Q: The target is a bacterial HxlR family transcriptional regulator: MSTHEKSGCPINLSLELVGDRWTLLIIRDLVFAGKRHFREFLQSDEGISSRTLAERLQTLQDEGILTRSDDPTHGLKTVYRLTEAGIDLLPVLATLGAWGSKHRKADDKLARIAEELTAGGEAALEQMKTALRAEHIV

The starting antibody Fv, with heavy (HC) and light (LC) chains each numbered sequentially, is: VH: QVQLVQSGAEVQKPGASVKVSCKASGYTDGLYSINWVRQATGQGLEWMGWMLPKAGLKGYAQKFQGRVTLTRNTSISTAYMELTSLRSEDTAVYYCATRPWYILALGRGFDYWGQGTLVTVSS VL: DIQLTQSPSSLSASVGDSVTITCRASQGISFFLAWYQQRPGKVPEVLIYAADDLQSGVPSRFSGSGSGTDFTLTISSLQPEDVATYYCQKTGQYTSTFGQGTRLEIK

Predicted starting complex, target first:
Amino acid sequence: MSTHEKSGCPINLSLELVGDRWTLLIIRDLVFAGKRHFREFLQSDEGISSRTLAERLQTLQDEGILTRSDDPTHGLKTVYRLTEAGIDLLPVLATLGAWGSKHRKADDKLARIAEELTAGGEAALEQMKTALRAEHIV
Amino acid sequence: QVQLVQSGAEVQKPGASVKVSCKASGYTDGLYSINWVRQATGQGLEWMGWMLPKAGLKGYAQKFQGRVTLTRNTSISTAYMELTSLRSEDTAVYYCATRPWYILALGRGFDYWGQGTLVTVSS
Amino acid sequence: DIQLTQSPSSLSASVGDSVTITCRASQGISFFLAWYQQRPGKVPEVLIYAADDLQSGVPSRFSGSGSGTDFTLTISSLQPEDVATYYCQKTGQYTSTFGQGTRLEIK
Repeated sequence: MSTHEKSGCPINLSLELVGDRWTLLIIRDLVFAGKRHFREFLQSDEGISSRTLAERLQTLQDEGILTRSDDPTHGLKTVYRLTEAGIDLLPVLATLGAWGSKHRKADDKLARIAEELTAGGEAALEQMKTALRAEHIV
Repeated sequence: QVQLVQSGAEVQKPGASVKVSCKASGYTDGLYSINWVRQATGQGLEWMGWMLPKAGLKGYAQKFQGRVTLTRNTSISTAYMELTSLRSEDTAVYYCATRPWYILALGRGFDYWGQGTLVTVSS
Repeated sequence: DIQLTQSPSSLSASVGDSVTITCRASQGISFFLAWYQQRPGKVPEVLIYAADDLQSGVPSRFSGSGSGTDFTLTISSLQPEDVATYYCQKTGQYTSTFGQGTRLEIK
């Protein structure tokens, strides 16, 4: 009988949650694009399928990154919100975007937005987290 | 649809203060900023400051720092702009205007405007 | 604060003409610039955002270009309803400012 223990490395532990193709893009849409509804996430340029999106949203809920509120009159009115743990991914996304802007072939305007996001330092990011808490933490 | 409805015209004397209200309706969700812009008759647009009503975050144009105060009452979805120590050159139409406040909206202008509030400062 | 300077301050042109209005920022503002039309007696309306993106519902004869410090609004095939004052605006997360405006008339 063999047992396999996962690496306790914080980077590995993070990748086990956000290391797929779609999860950080969903968080990006919540944080940077103001998306809150399933149909809005489906409209992202990267073209996530509805099945994959549903699976990722469920995982994010199960892991305490998102909450959902259902409109009992219409399923398309489901609202997804970030938790504190989800909002803490903002600096991760900012740094990842800055890296991508420097080392990948990025859209010019999106690259400059990514640069602007990091230019104000920790104070600017904390102000943005304060705004996100006001919107997302009910 | 988003609508911004402002309080009515004001006449004030020099040295007084004025407080203009802006009631927002039609927002379903999301983060937005309320911005204040004034325009004297026959003159250009002059930005005064911004506020995120939900979070209570705000900032002012340097020209108005110390004379303008932005506040809100979130229970009635209303933002306020107060301008103190009025002078005759403060005679203008005062607008509130909004845009979405998230990172991908940094290039956006103000999509919705209130109808404007005429403030006249005269003796 | 960043200053925006528009040129010209006013212009007169004929229906069908192509006109160009420029906006120069006192320091670099990347693409964080919007253009507005204000018709007489009306509130301002966005024409162009992010320097060159057309606002929904705005005719394609309006176009924007530029980045950094030098920006241009072009109106091709001028129409009678284009009589207005045009403003550029520095956008962004925090502070904003407007250019002084350009008054367009039809001769």

A: All structures and binding effects here are predicted, not measured.

Q: Is binding lost with HC L57V + HC Y102Q + LC Y94G?

A: Yes, predicted binding declines. In CDR-H3, HC Y102 lies against target F32, A33 and G34, whereas glutamine reaches only A33. HC V57 loses target T130, and LC G94 gives up a hydrogen bond to target Q127. Any of these losses could be responsible.

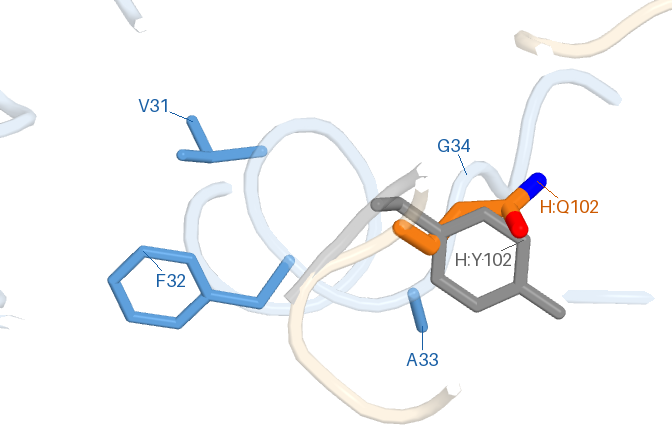
HC Y102Q near target V31, F32, A33 and G34, with the old side chain gray, the new one orange and the target blue. These views use one predicted model apiece and draw its polar contacts as dashes; the text goes by what most predictions agree on, which may be fewer bonds.

Q: Claim: the HC G56D variant binds better than the running best. Agree or disagree?

A: Agree, it is predicted to bind better, and it becomes the running best. Neither residue at this CDR-H2 position steadily touches the target, so the effect may be indirect: HC Y102 gains a hydrogen bond to target E135, while HC L31 meets target E135 and HC A55 meets target A131.

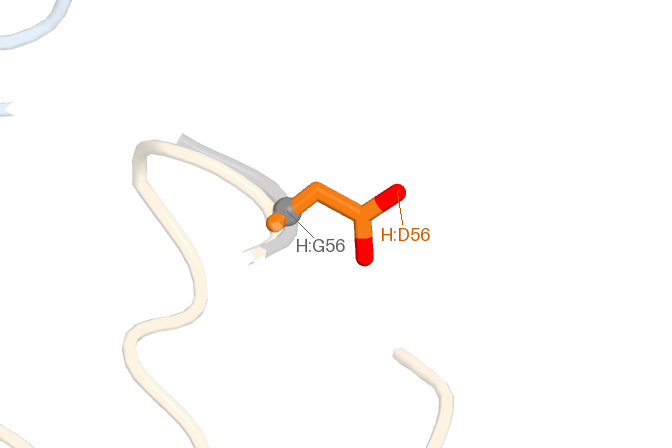
HC G56D, with no target residue close enough to draw.

Q: Is HC K54L + HC L104M harmful or helpful to the complex?

A: Neither; it is roughly neutral in the model and is not kept. HC L54 still touches target A134 and E135. HC M104 preserves the backbone hydrogen bond with target F32 and trades target I113 for L110, apparently an even hydrophobic exchange.

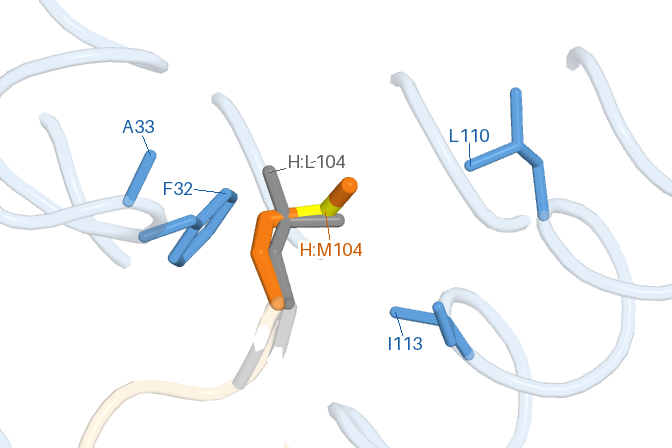
HC L104M with target F32, A33, L110 and I113.

Q: Does HC Y102E + LC S30D push affinity up or down?

A: Far down, by prediction. HC E102 keeps only target G34, losing the ring's other packing and its hydrogen bond to target E135, which may also repel the new carboxylate. LC D30 rests against target R112, but LC F32 loses target E116.

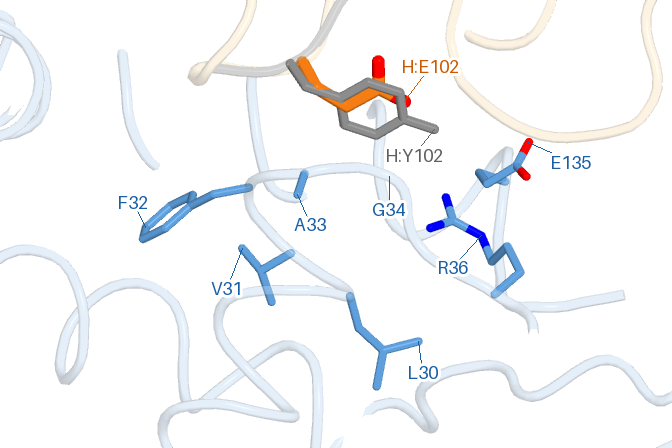
HC Y102E with target F32, A33, G34 and E135.

Q: Does HC G30K reduce binding?

A: Yes, it reduces predicted binding. The CDR-H1 glycine only grazes the target, while lysine adds a salt bridge to target E40 and a hydrogen bond to the target G34 backbone. These gains don't explain the decline.

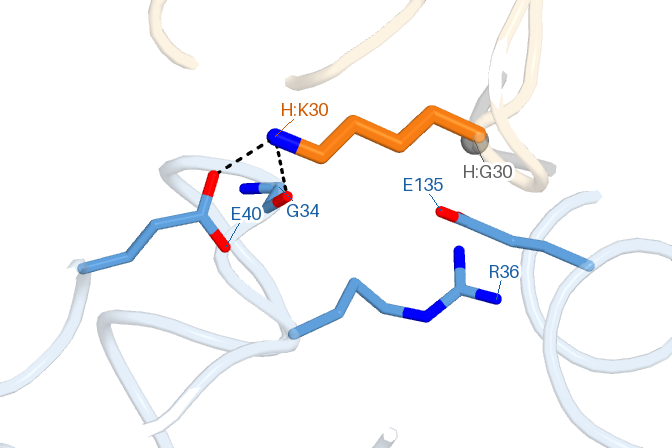
HC G30K with target G34, R36, E40 and E135.

Q: Does HC L57N + HC Y102L + HC I103W hurt binding?

A: Yes, modelled binding suffers badly. HC W103 adds contacts with target A114 and M128, and HC N57 hydrogen-bonds to the target Q127 backbone. However, HC L102 loses target F32 and E135. Losing the tyrosine or accommodating the bulky tryptophan may outweigh the gains.

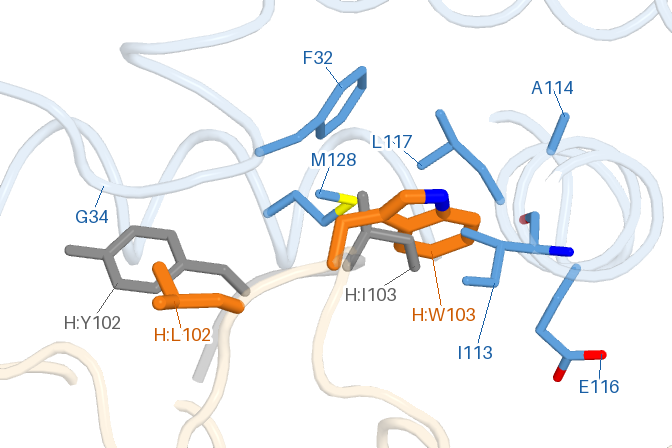
HC I103W + HC Y102L with target F32, G34, I113, A114 and M128.

Q: Is binding lost with HC K54I + LC F31Q + LC D52E?

A: Yes, computed binding declines. LC Q31 loses the ring's contacts with target R112 and I113. Target K109 loses both its salt bridge to LC position 52 and its hydrogen bond to the LC A50 backbone, and HC I54 no longer reaches target E135.

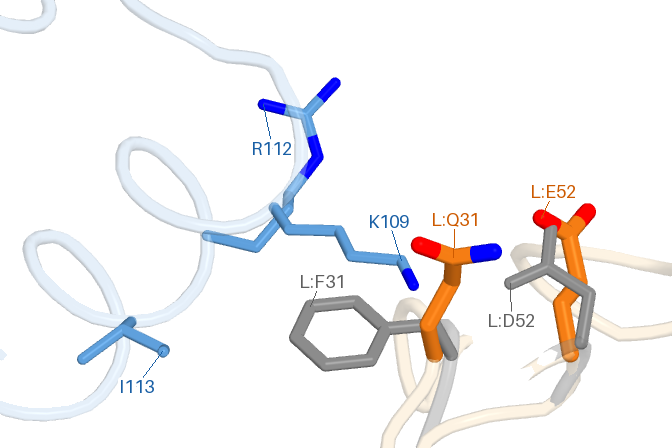
LC F31Q + LC D52E with target K109, R112 and I113.

Q: Claim: HC Y102D + LC D52Y beats the running best. Agree or disagree?

A: Disagree; it is predicted to bind far worse. HC D102 has no lasting target contact, and nearby HC L104 loses its backbone hydrogen bond with target F32. LC Y52 touches target K109 but cannot form a salt bridge, so two separate patches appear weakened.

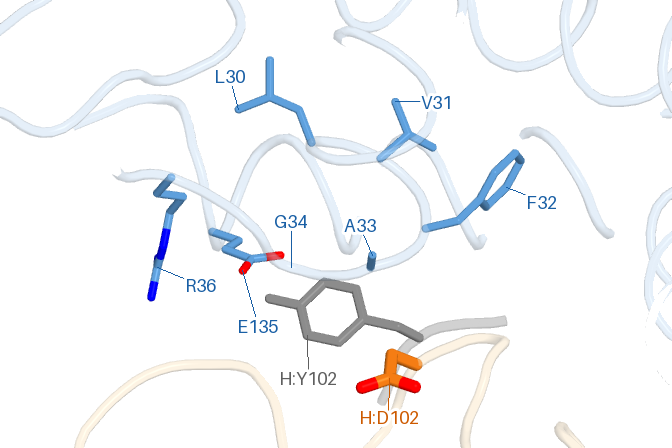
HC Y102D with target F32, A33, G34 and E135.

Q: Is HC Y102W + HC I103V + HC L104R harmful or helpful?

A: Harmful, in the prediction. Though aromatic, HC W102 loses target F32 and E135. The shorter HC V103 gains a backbone hydrogen bond with target F32 but loses I113. HC R104 brings positive charge near target R28, probably causing repulsion.

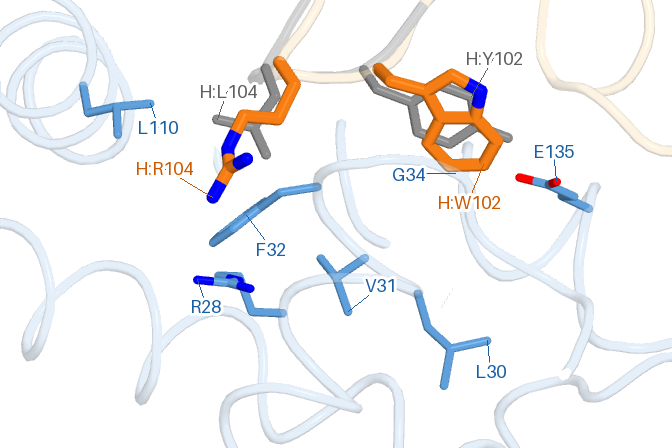
HC Y102W + HC L104R with target R28, F32, G34 and E135.

Q: Which way does LC F31Q alone move affinity?

A: Down, as computed. The CDR-L1 phenylalanine spans target K109, R112 and I113. Glutamine hydrogen-bonds to the target K109 backbone but loses I113, suggesting that this helix prefers a broad nonpolar face to an extra polar bond.

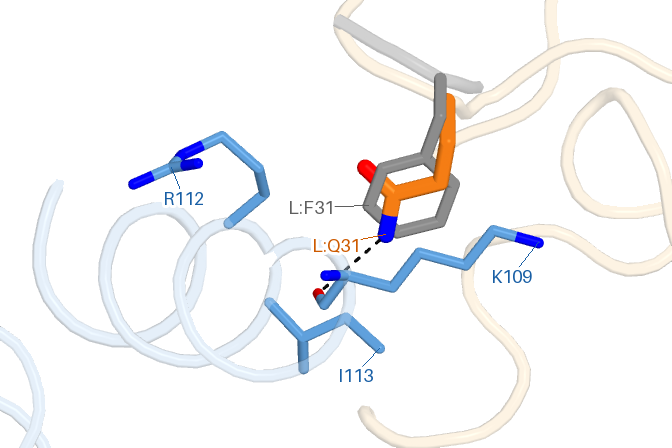
LC F31Q with target K109, R112 and I113.

Q: Does HC I103F reduce binding?

A: No, predicted binding holds. Phenylalanine keeps target F32, I113 and L117, adds E116 and M128, and forms a backbone hydrogen bond with F32. Its neighbor HC L104 loses target I113, perhaps offsetting those gains. The running best stays.

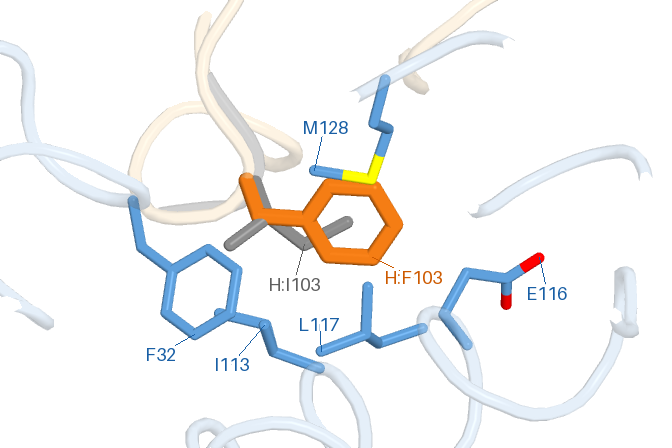
HC I103F with target F32, I113, E116, L117 and M128.

Q: Does HC L31M + HC L106V + LC D53M hurt binding?

A: Yes, it is expected to. HC M31 retains target A131 and E135, but HC V106 loses target E116, and LC M53 forfeits a salt bridge to target K109. The latter two are plausible causes, though neither is isolated.

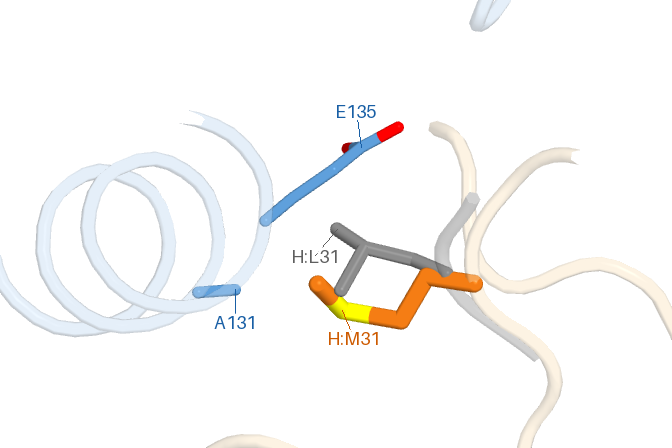
HC L31M with target A131 and E135.

Q: Is binding lost with HC I103L?

A: No, it's preserved in the model. Leucine touches target F32, I113 and L117 just as isoleucine does, so this hydrophobic patch seems to accept either shape. The running best is unchanged.

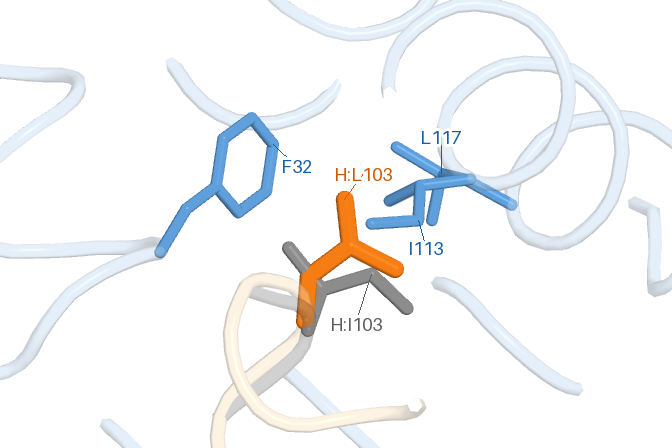
HC I103L with target F32, I113 and L117.

Q: Claim: HC D29K + HC Y102H + HC L104I improves on the running best. Agree or disagree?

A: Disagree; predicted binding is far worse. HC H102 hydrogen-bonds to the target F32 backbone but loses target E135, and both it and HC I104 stop packing against F32. HC position 29 switches its salt bridge from target R81 to E40. Poorer coverage of target F32 may contribute.

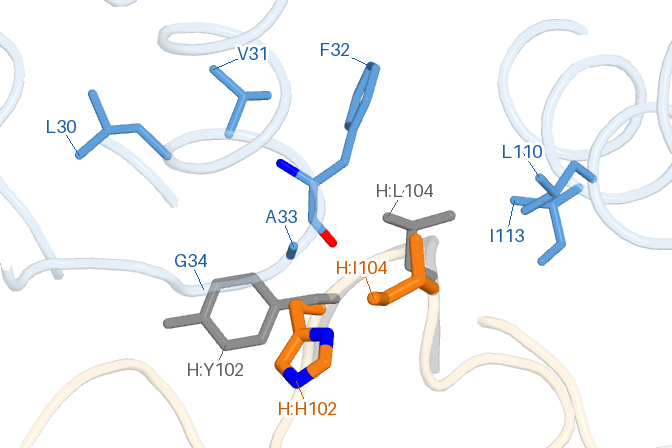
HC Y102H + HC L104I with target F32, A33, G34 and I113.

Q: Is HC L31R harmful or helpful?

A: Very harmful, by prediction. Leucine sits against target A131 and E135. Arginine leaves A131, forms a salt bridge with E135 and hydrogen-bonds to the backbone of target L30 and V31. Meanwhile HC Y102 loses target G34 and E135, so arginine seems to compete for the tyrosine's site.

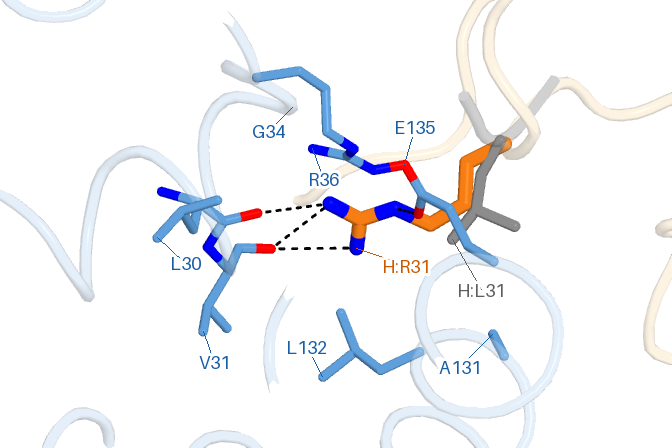
HC L31R with target L30, V31, G34, A131 and E135.

Q: In your opinion, does HC I103L + HC L104F push affinity up or down?

A: Up, in the model, and both mutations join HC G56D in the running best. HC F104 keeps leucine's contacts and adds target R28, possibly because aromatic rings pair well with arginine. HC L103 gains a backbone hydrogen bond with target F32. Since HC I103L alone is neutral, the gain likely comes from the phenylalanine or from the pairing.

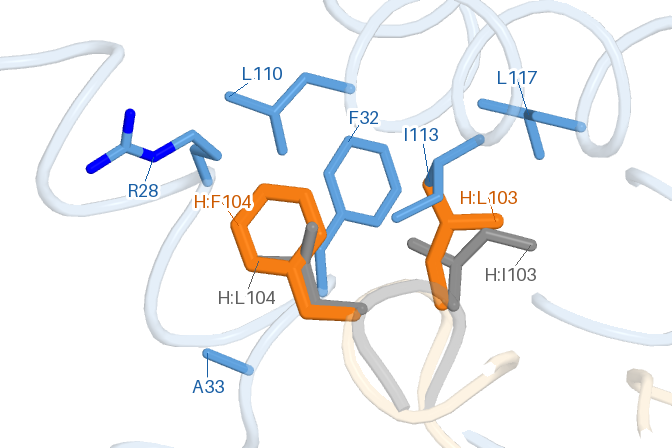
HC I103L + HC L104F with target R28, F32, A33, I113 and L117.

Q: Does HC L106I + LC D53E + LC Q93L reduce binding?

A: No, it increases predicted binding, and all three are kept. HC I106 touches target I113 as well as E116, LC E53 retains the salt bridge to target K109, and LC L93 brushes target M128, which HC W101 now also contacts. Fuller hydrophobic packing may outweigh HC K54 approaching the like-charged target R36, but no single mutation can be credited.

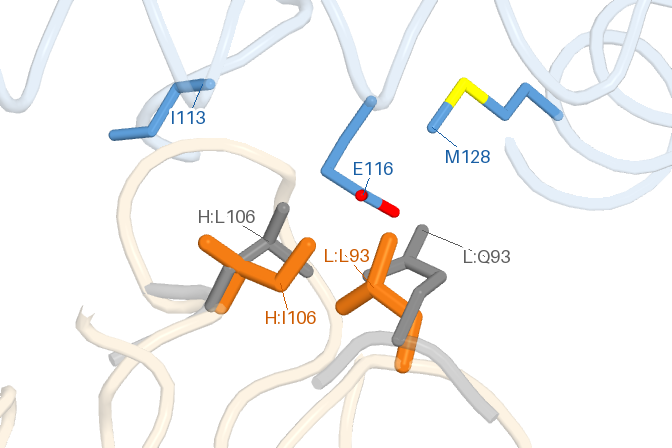
HC L106I + LC Q93L with target I113, E116 and M128.

Q: Which design is best overall?

A: The one carrying HC G56D + HC I103L + HC L104F + HC L106I + LC D53E + LC Q93L. It is predicted to bind far better than the start, with a confidently modelled interface: VH: QVQLVQSGAEVQKPGASVKVSCKASGYTDGLYSINWVRQATGQGLEWMGWMLPKADLKGYAQKFQGRVTLTRNTSISTAYMELTSLRSEDTAVYYCATRPWYLFAIGRGFDYWGQGTLVTVSS VL: DIQLTQSPSSLSASVGDSVTITCRASQGISFFLAWYQQRPGKVPEVLIYAADELQSGVPSRFSGSGSGTDFTLTISSLQPEDVATYYCQKTGLYTSTFGQGTRLEIK

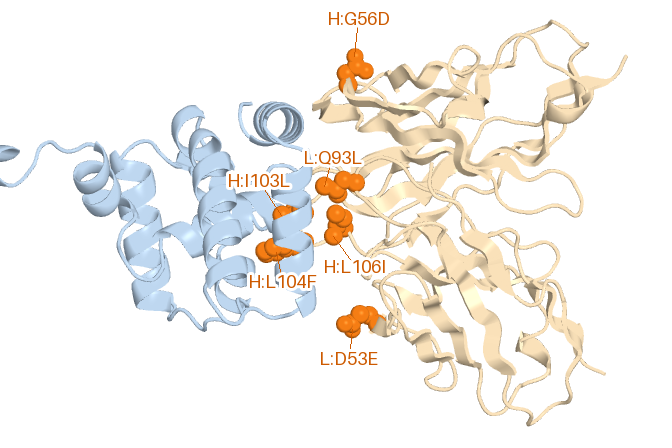
The final complex, with the target pale blue, the binder pale orange and the changed side chains as orange spheres.

Q: What does this target want from a binder?

A: The predictions favor a hydrophobic CDR-H3 around target F32, I113 and L117, secured by backbone hydrogen bonds to F32. HC position 103 accepts isoleucine, leucine or phenylalanine. The best combination places HC L103 beside HC F104, which meets target R28, with HC I106 against target I113. HC Y102 appears central, both packing and bonding to target E135: every variant replacing it fares worse, although each carries other mutations.

Around that core, they favor nonpolar HC L31, aspartate at HC position 56, aromatic LC F31, and acidic LC positions 52 and 53 that reach target K109. They disfavor lysine at HC position 30, arginine at HC position 31, glutamine at LC position 31 and, less certainly, positive charge near target R28. New salt bridges and hydrogen bonds seem a poor trade when they cost existing packing.